Interviewer: The target is a cold-shock protein: METGTVKWFSPAEGYGFVEPDNGEDDVFLHHSEVPDEDLEEGDRLEFEVEETEKGLNATNIQPITGQPEW

The starting binder is a nanobody, numbered sequentially along its chain: QLQLVESGGGLVQAGGSLRLSCTASGSVIYMGWFRQGPGKEREFVASIQWPGGSTYYADSVKGRFTISRDNAKNTLYLQMNSLKSEDTAVYYCAALVTTPGGRLERHWGKGTRVTVSS

Co-folded model of the target and the binder:
């Protein structure tokens, strides 16, 4: 499981990207993997990374709710 | 190295208002305000996700304080209204940033003093 911040997500196109906290390449978000809510820039996610022929895809996506541990 | 620069503290009459600012020198994931009153432990006031997302408030300030951000200036604000003597404290800007291992690291500003007089 990795964590990251939504870079952008297009509801019209049904996809976007998440920027991992660990500094690795942006990971593709498809609406079929997103829980029943629209994503916006800045939303925090937990996810797994799956490598496919087309690139890195986010799977098992869960929104991070509540504030972080300070 | 991340720098957090607060401003806006001062002396204000009870019932009055102040706006605090904090400018971050780099990328952050969350920013927030904490405060430490005389003889008390540092306590959470408010936080906000960056560059977008949810806000969170301590119960003692809900309805009186508003946290906000200006993404273009990389600046955090705290609008404090209806100030009470118990709001007297040093207010600290805080930020969470990413590290190479993916853990978030907390950084503090130097603080700005707010004194609420009767």
């Amino acid at each position: 499981m990795e964590t990251g911040t939504v870079k952008w997500f297009s509801p019209a196109e049904g996809y976007g990207f998440v920027e991992p906290d660990n500094g690795e390449d942006d990971v593709f978000l498809h609406h079929s993997e997103v829980p029943d809510e629209d994503l916006e820039e800045g939303d925090r996610l937990e996810f797994e990374v799956e490598e496919t022929e087309k690139g890195l895809n986010a799977t098992n996506i869960q929104p991070i709710t509540g504030q972080p541990e300070w | 190295q991340l720098q957090l620069v607060e401003s806006g503290g001062g002396l204000v009459q009870a019932g009055g208002s102040l706006r605090l600012s904090c400018t971050a020198s780099g990328s952050v994931i969350y920013m927030g305000w904490f405060r430490q009153g005389p003889g008390k432990e540092r306590e959470f006031v408010a936080s906000i996700q960056w560059p977008g997302g949810s806000t969170y408030y301590a119960d003692s300030v809900k309805g009186r304080f508003t946290i906000s951000r200006d993404n273009a200036k990389n600046t955090l604000y705290l609008q404090m209204n209806s100030l009470k003597s118990e709001d007297t404290a040093v207010y600290y800007c805080a930020a969470l940033v990413t590290t190479p291992g993916g853990r978030l690291e907390r950084h503090w500003g130097k603080g700005t003093r707010v004194t609420v007089s009767s």

How does it sit?

Designer: All structures and binding effects here are computed, not measured. Binder Y30, F34, S47, A94, L96 and R106 surround target W70, while binder F44 and Y56 meet target Q67. Other contacts reach target D21, E41, G42 and R44.

Interviewer: What does L96K/T98I do?

Designer: L96 rests on target P68 and W70, and T98 on target D21. Predicted affinity decreases, so the start remains the baseline. No reliable pose emerges. Burying lysine's charge against nonpolar rings may be costly, but neither mutation is isolated.

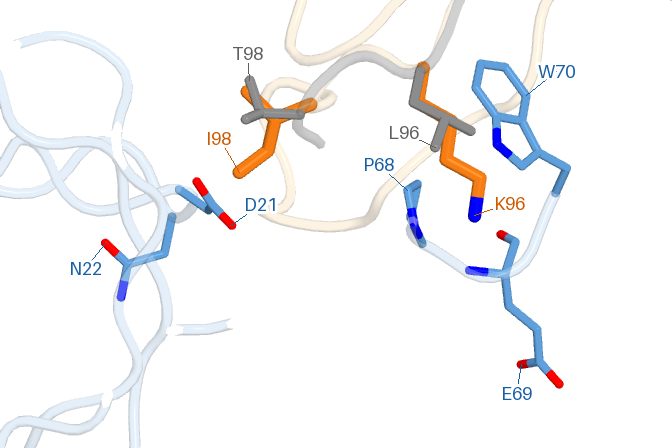
L96K/T98I near target D21, P68 and W70, with old side chains gray, new ones orange and target residues blue. Only one of the repeated predictions is pictured each time, with dashes for its possible hydrogen bonds; the description keeps to bonds found in a majority of the models.

Interviewer: And G52R/T99A?

Designer: G52 grazes target E41 and G42, and T99 grazes target D21 and N22. Predicted affinity increases, making this the baseline. R52 forms salt bridges with target E40 and D43, while A99 stays peripheral. Charge pairing plausibly helps, though either mutation could contribute.

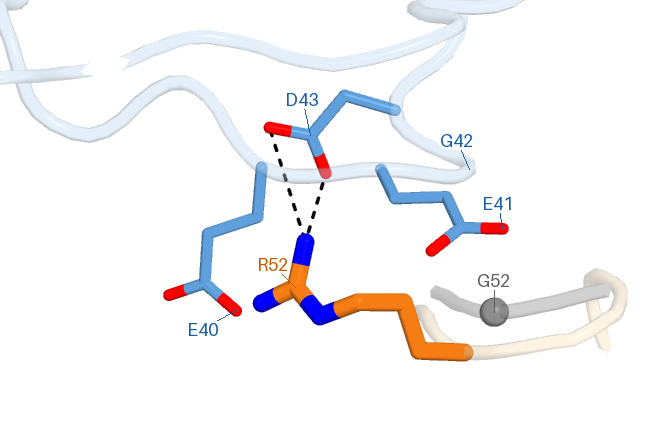
G52R beside target E40 and D43.

Interviewer: What about Q49L/T98L?

Designer: Q49 hydrogen-bonds to the target's G42 backbone and touches its R44; T98 meets target D21. Predicted affinity decreases, and both mutations are dropped. The leucines keep the packing, but L49 cannot make that hydrogen bond, which may matter in this pose.

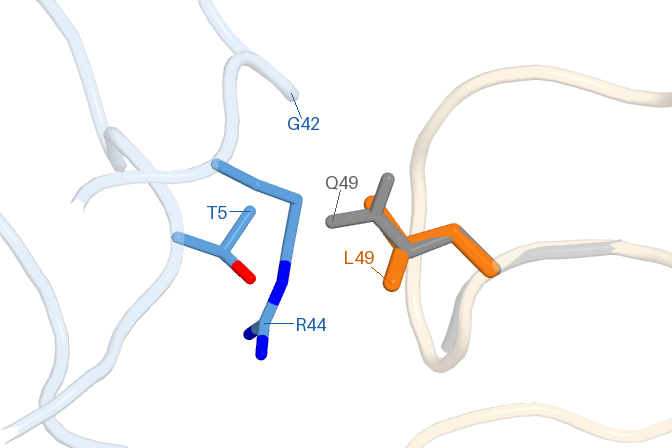
Q49L near target G42 and R44.

Interviewer: How does S47T fare?

Designer: S47 hydrogen-bonds to target Q67 and lies against target W70. Predicted affinity increases greatly, and T47 joins the baseline. It presses against target Q67 without the bond, while binder P51 reaches target D43 and binder R52 bonds to the target's D38 backbone. The added methyl may adjust how the binder settles.

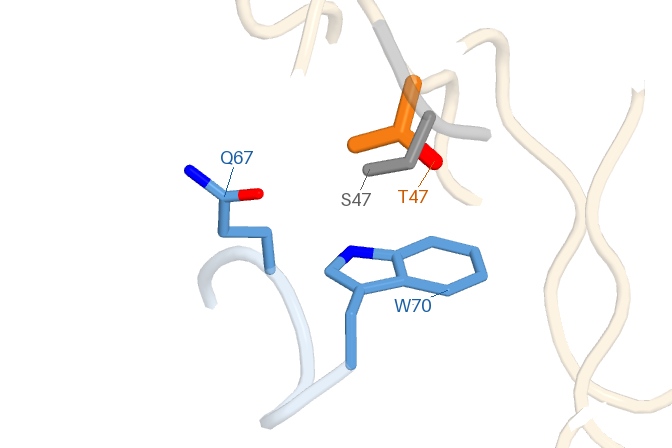
S47T beside target Q67 and W70.

Interviewer: And M31Y/T98R?

Designer: M31 skims target W70, and T98 contacts target D21. Predicted affinity decreases sharply, so the baseline stands. Y31 remains marginal, and R98 forms a salt bridge with target E46. The pose shifts, separating binder I29 from target R44 and binder F44 from target Q67, perhaps costing more than the bridge repays.

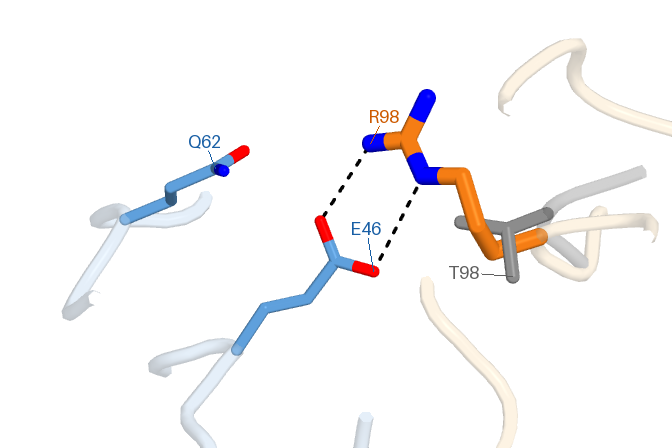
T98R near target E46 and Q62.

Interviewer: What happens with T98F?

Designer: This replaces the same threonine against target D21. There is a large decrease in predicted affinity, and the baseline stays. F98 reaches target T5, K7 and E19 in a shifted pose, but binder P51 loses target G42 and D43. Accommodating the ring seems to disturb contacts elsewhere.

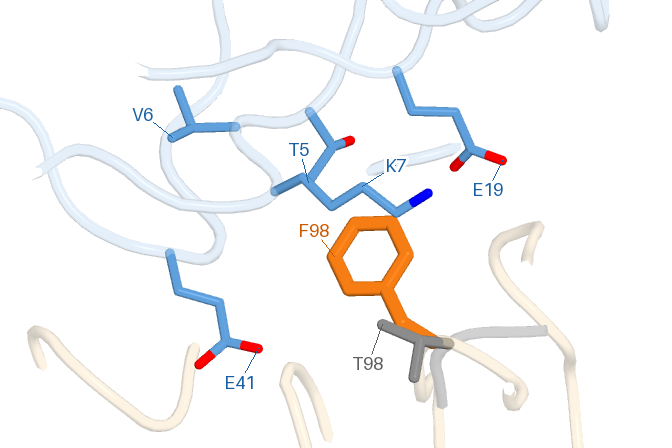
T98F near target T5, K7 and E19.

Interviewer: And I29H/T98K?

Designer: I29 leans on target R44, and T98 on target D21. Predicted affinity decreases greatly, and neither is kept. Without a dependable pose, contacts cannot explain why.

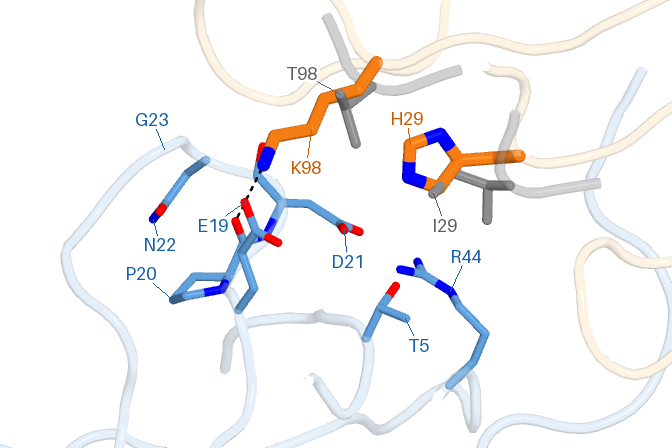
I29H/T98K near target D21 and R44.

Interviewer: What does L96M do?

Designer: L96 sits against target P68 and W70. Predicted affinity decreases steeply, so leucine stays. Methionine touches the same pair, but binder R52 loses its bond to target D38. Leucine's branched shape may seat the binder better than a flexible chain.

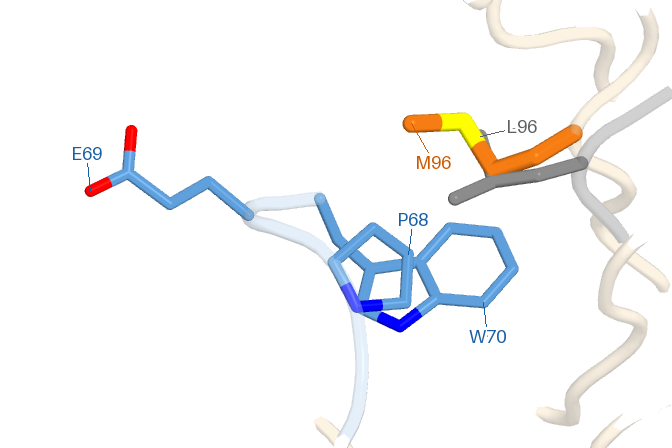
L96M beside target P68 and W70.

Interviewer: And R52T?

Designer: R52 pairs with target E40 and D43 and bonds to the target's D38 backbone. Predicted affinity decreases greatly, so arginine stays. There is no trustworthy pose, but threonine presumably lacks the reach and charge this acidic loop favors.

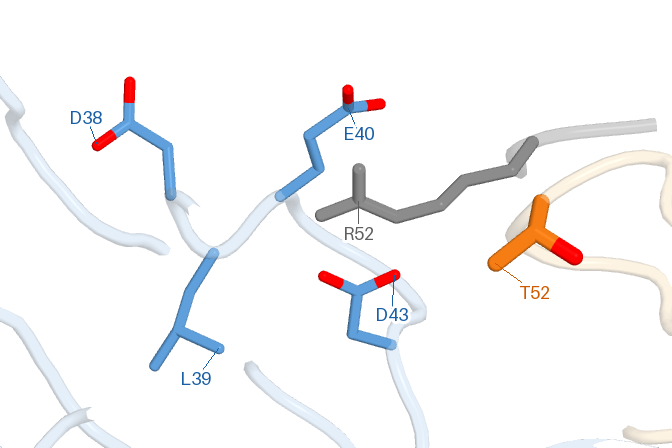
R52T near target D38, E40 and D43.

Interviewer: How about P51A/T98F?

Designer: P51 contacts target G42 and D43, and T98 contacts target D21. Predicted affinity increases, and both enter the baseline. In a shifted pose, F98 covers target T5, V6, K7 and E19, A51 makes little contact, and binder Y30 bonds to the target's G42 backbone. Since T98F alone fares badly, A51 makes the difference here, perhaps because removing proline's rigidity lets the loop accommodate the shift.

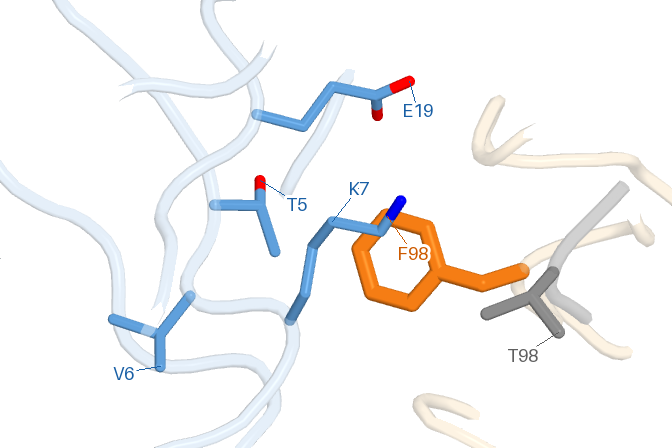
T98F beside target T5, V6, K7 and E19.

Interviewer: And Y30L/L104F?

Designer: Besides that bond, Y30 touches target G42, Q67, P68 and W70. L104 touches target T5 and P68, and its backbone bonds to target E19. Predicted affinity decreases sharply, leaving the baseline in place. L30 retains only target P68 and W70, and F104 only target T5. Lost bonds and packing at either site could be responsible.

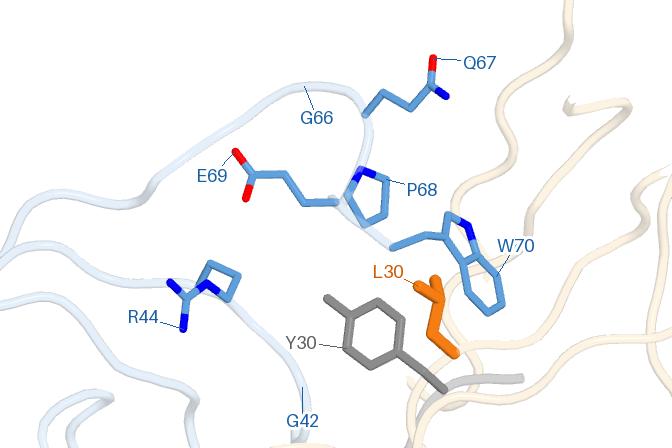
Y30L near target G42, Q67, P68 and W70.

Interviewer: What does A99T do?

Designer: A99 has no lasting target contact. Predicted affinity is about the same, and alanine stays. Threonine finds no steady partner either, which probably explains the tolerance.

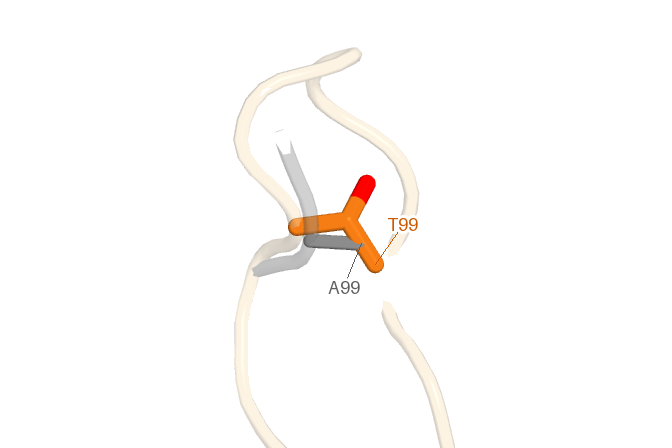
A99T, with no target residue close enough to draw.

Interviewer: And G32A/A94G?

Designer: G32 only brushes target W70, while A94 rests against it. Predicted affinity hardly changes, so the baseline holds. A32 and binder W108 now meet that ring as G94 largely lets go. One methyl may compensate for the other.

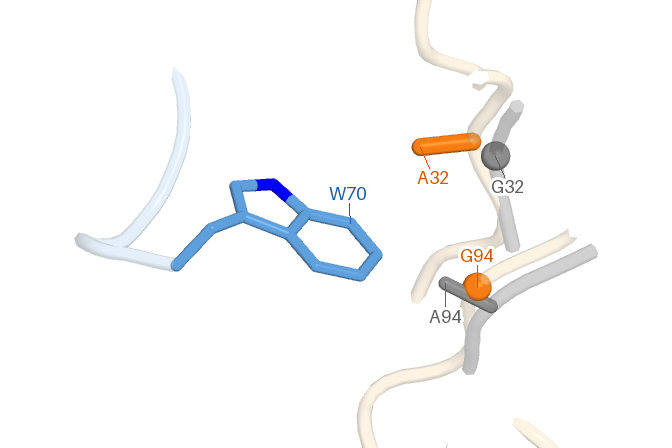
G32A/A94G around target W70.

Interviewer: What about T47S/Q49L?

Designer: T47 touches target Q67 and W70. Q49 touches target G42 and bonds to the target's D43 and E41 backbone. Predicted affinity stays level, and neither is adopted. S47 regains its bond to target Q67, while L49 keeps only the packing. The effects may cancel, or these positions may matter less in this pose.

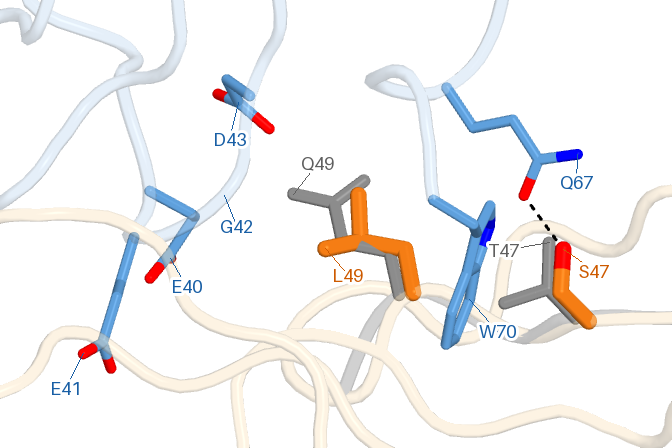
T47S/Q49L near target E41, G42, D43, Q67 and W70.

Interviewer: And G32M?

Designer: G32 lies at the edge of target W70. Predicted affinity decreases greatly, so glycine stays. No convincing pose results; a space that admits alanine alongside A94G may be too small for methionine.

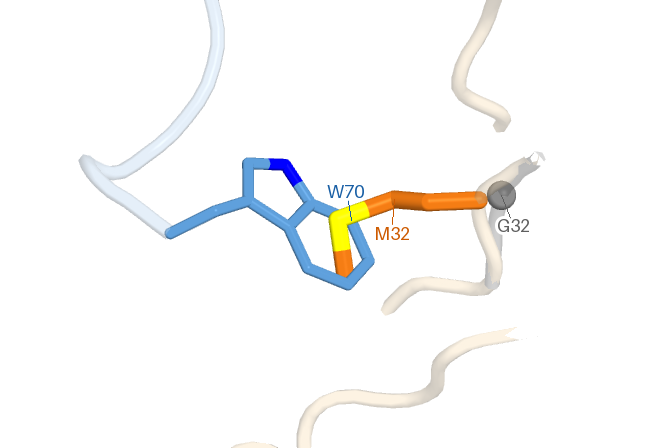
G32M beside target W70.

Interviewer: How does F98L/G102Q fare?

Designer: F98 spans target T5, V6, K7 and E19, and G102 grazes the last two. Predicted affinity is essentially unchanged, as is the baseline. L98 keeps only target K7, but Q102's backbone bonds to that lysine and binder L104 gains packing against target K7 and E19, possibly offsetting the losses.

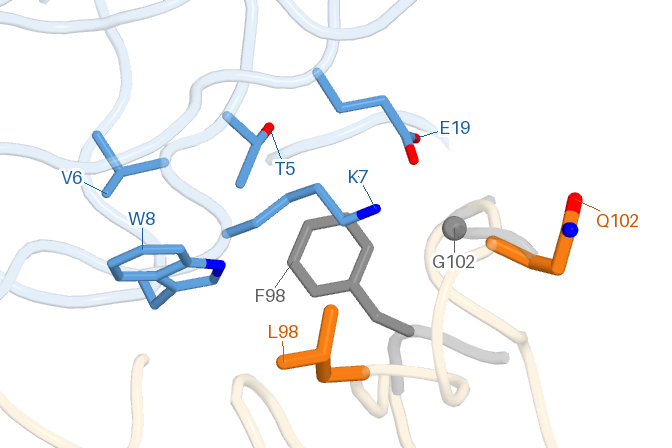
F98L/G102Q near target T5, K7 and E19.

Interviewer: And V28L/R52Y?

Designer: V28 skims target E41, while R52 now forms salt bridges with target D38 and D43. A large decrease in predicted affinity rules the pair out. L28 remains marginal, and Y52 only brushes target E40. Lost charge pairing is the likely cause, consistent with R52T, though this trial does not isolate it.

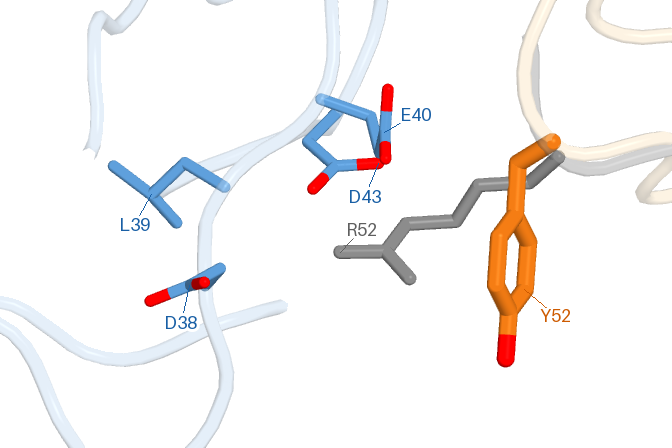
R52Y near target D38, E40 and D43.

Interviewer: What about V28P/F98A?

Designer: V28 skims target E41, and F98 covers target T5, V6, K7 and E19. Predicted affinity decreases greatly, and neither is kept. P28 has no steady partner, A98 meets target D21, and the pose shifts, breaking binder Y30's bond to target G42. Losing the ring may unseat the binder, or proline may distort its loop.

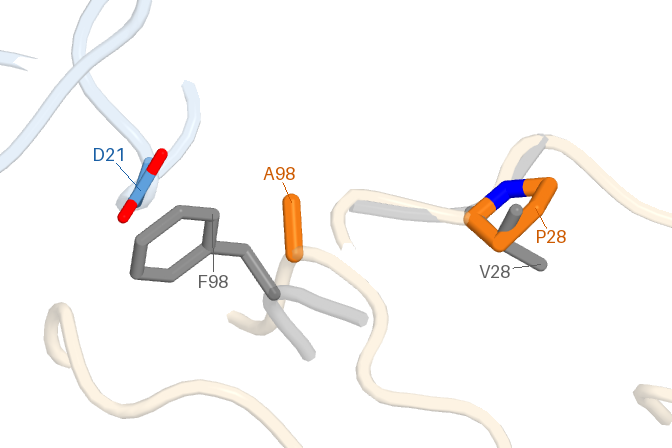
V28P/F98A with target D21.

Interviewer: Which design ranks best overall?

Designer: The one carrying S47T/P51A/G52R/T98F/T99A, with a large increase in predicted affinity over the start and a confidently modelled interface: QLQLVESGGGLVQAGGSLRLSCTASGSVIYMGWFRQGPGKEREFVATIQWARGSTYYADSVKGRFTISRDNAKNTLYLQMNSLKSEDTAVYYCAALVFAPGGRLERHWGKGTRVTVSS

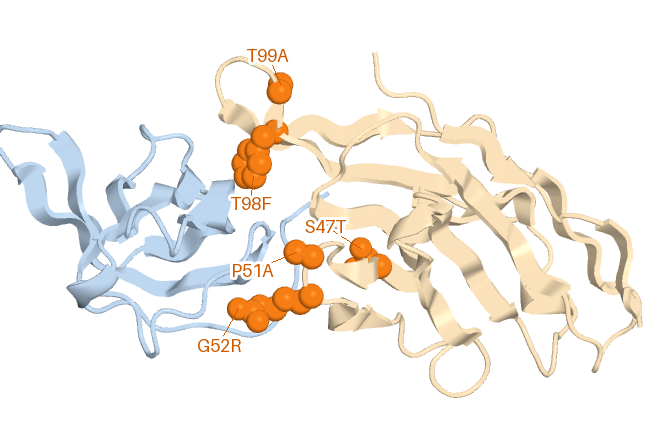
The final complex, target pale blue and binder pale orange, with side chains that differ from the start as orange spheres.

Interviewer: What does this target want from a binder?

Designer: The predictions favor a snug, largely nonpolar enclosure for target W70, with binder Y30 and branched L96 also covering target P68, and small residues at binder positions 32 and 94. Binder F44, T47 and Y56 hold target Q67. The target's acidic loop suits a long, positive arginine at binder position 52. The target's strand surface around T5, K7 and E19 suits binder F98 when A51 accompanies it, and binder R103 adds a salt bridge to target E19.

On the binder, the predictions argue against bulk at 32, lysine or methionine at 96, and uncharged replacements at 52. They also caution against judging position 98 by its own contacts, because a mutation there can move the whole interface.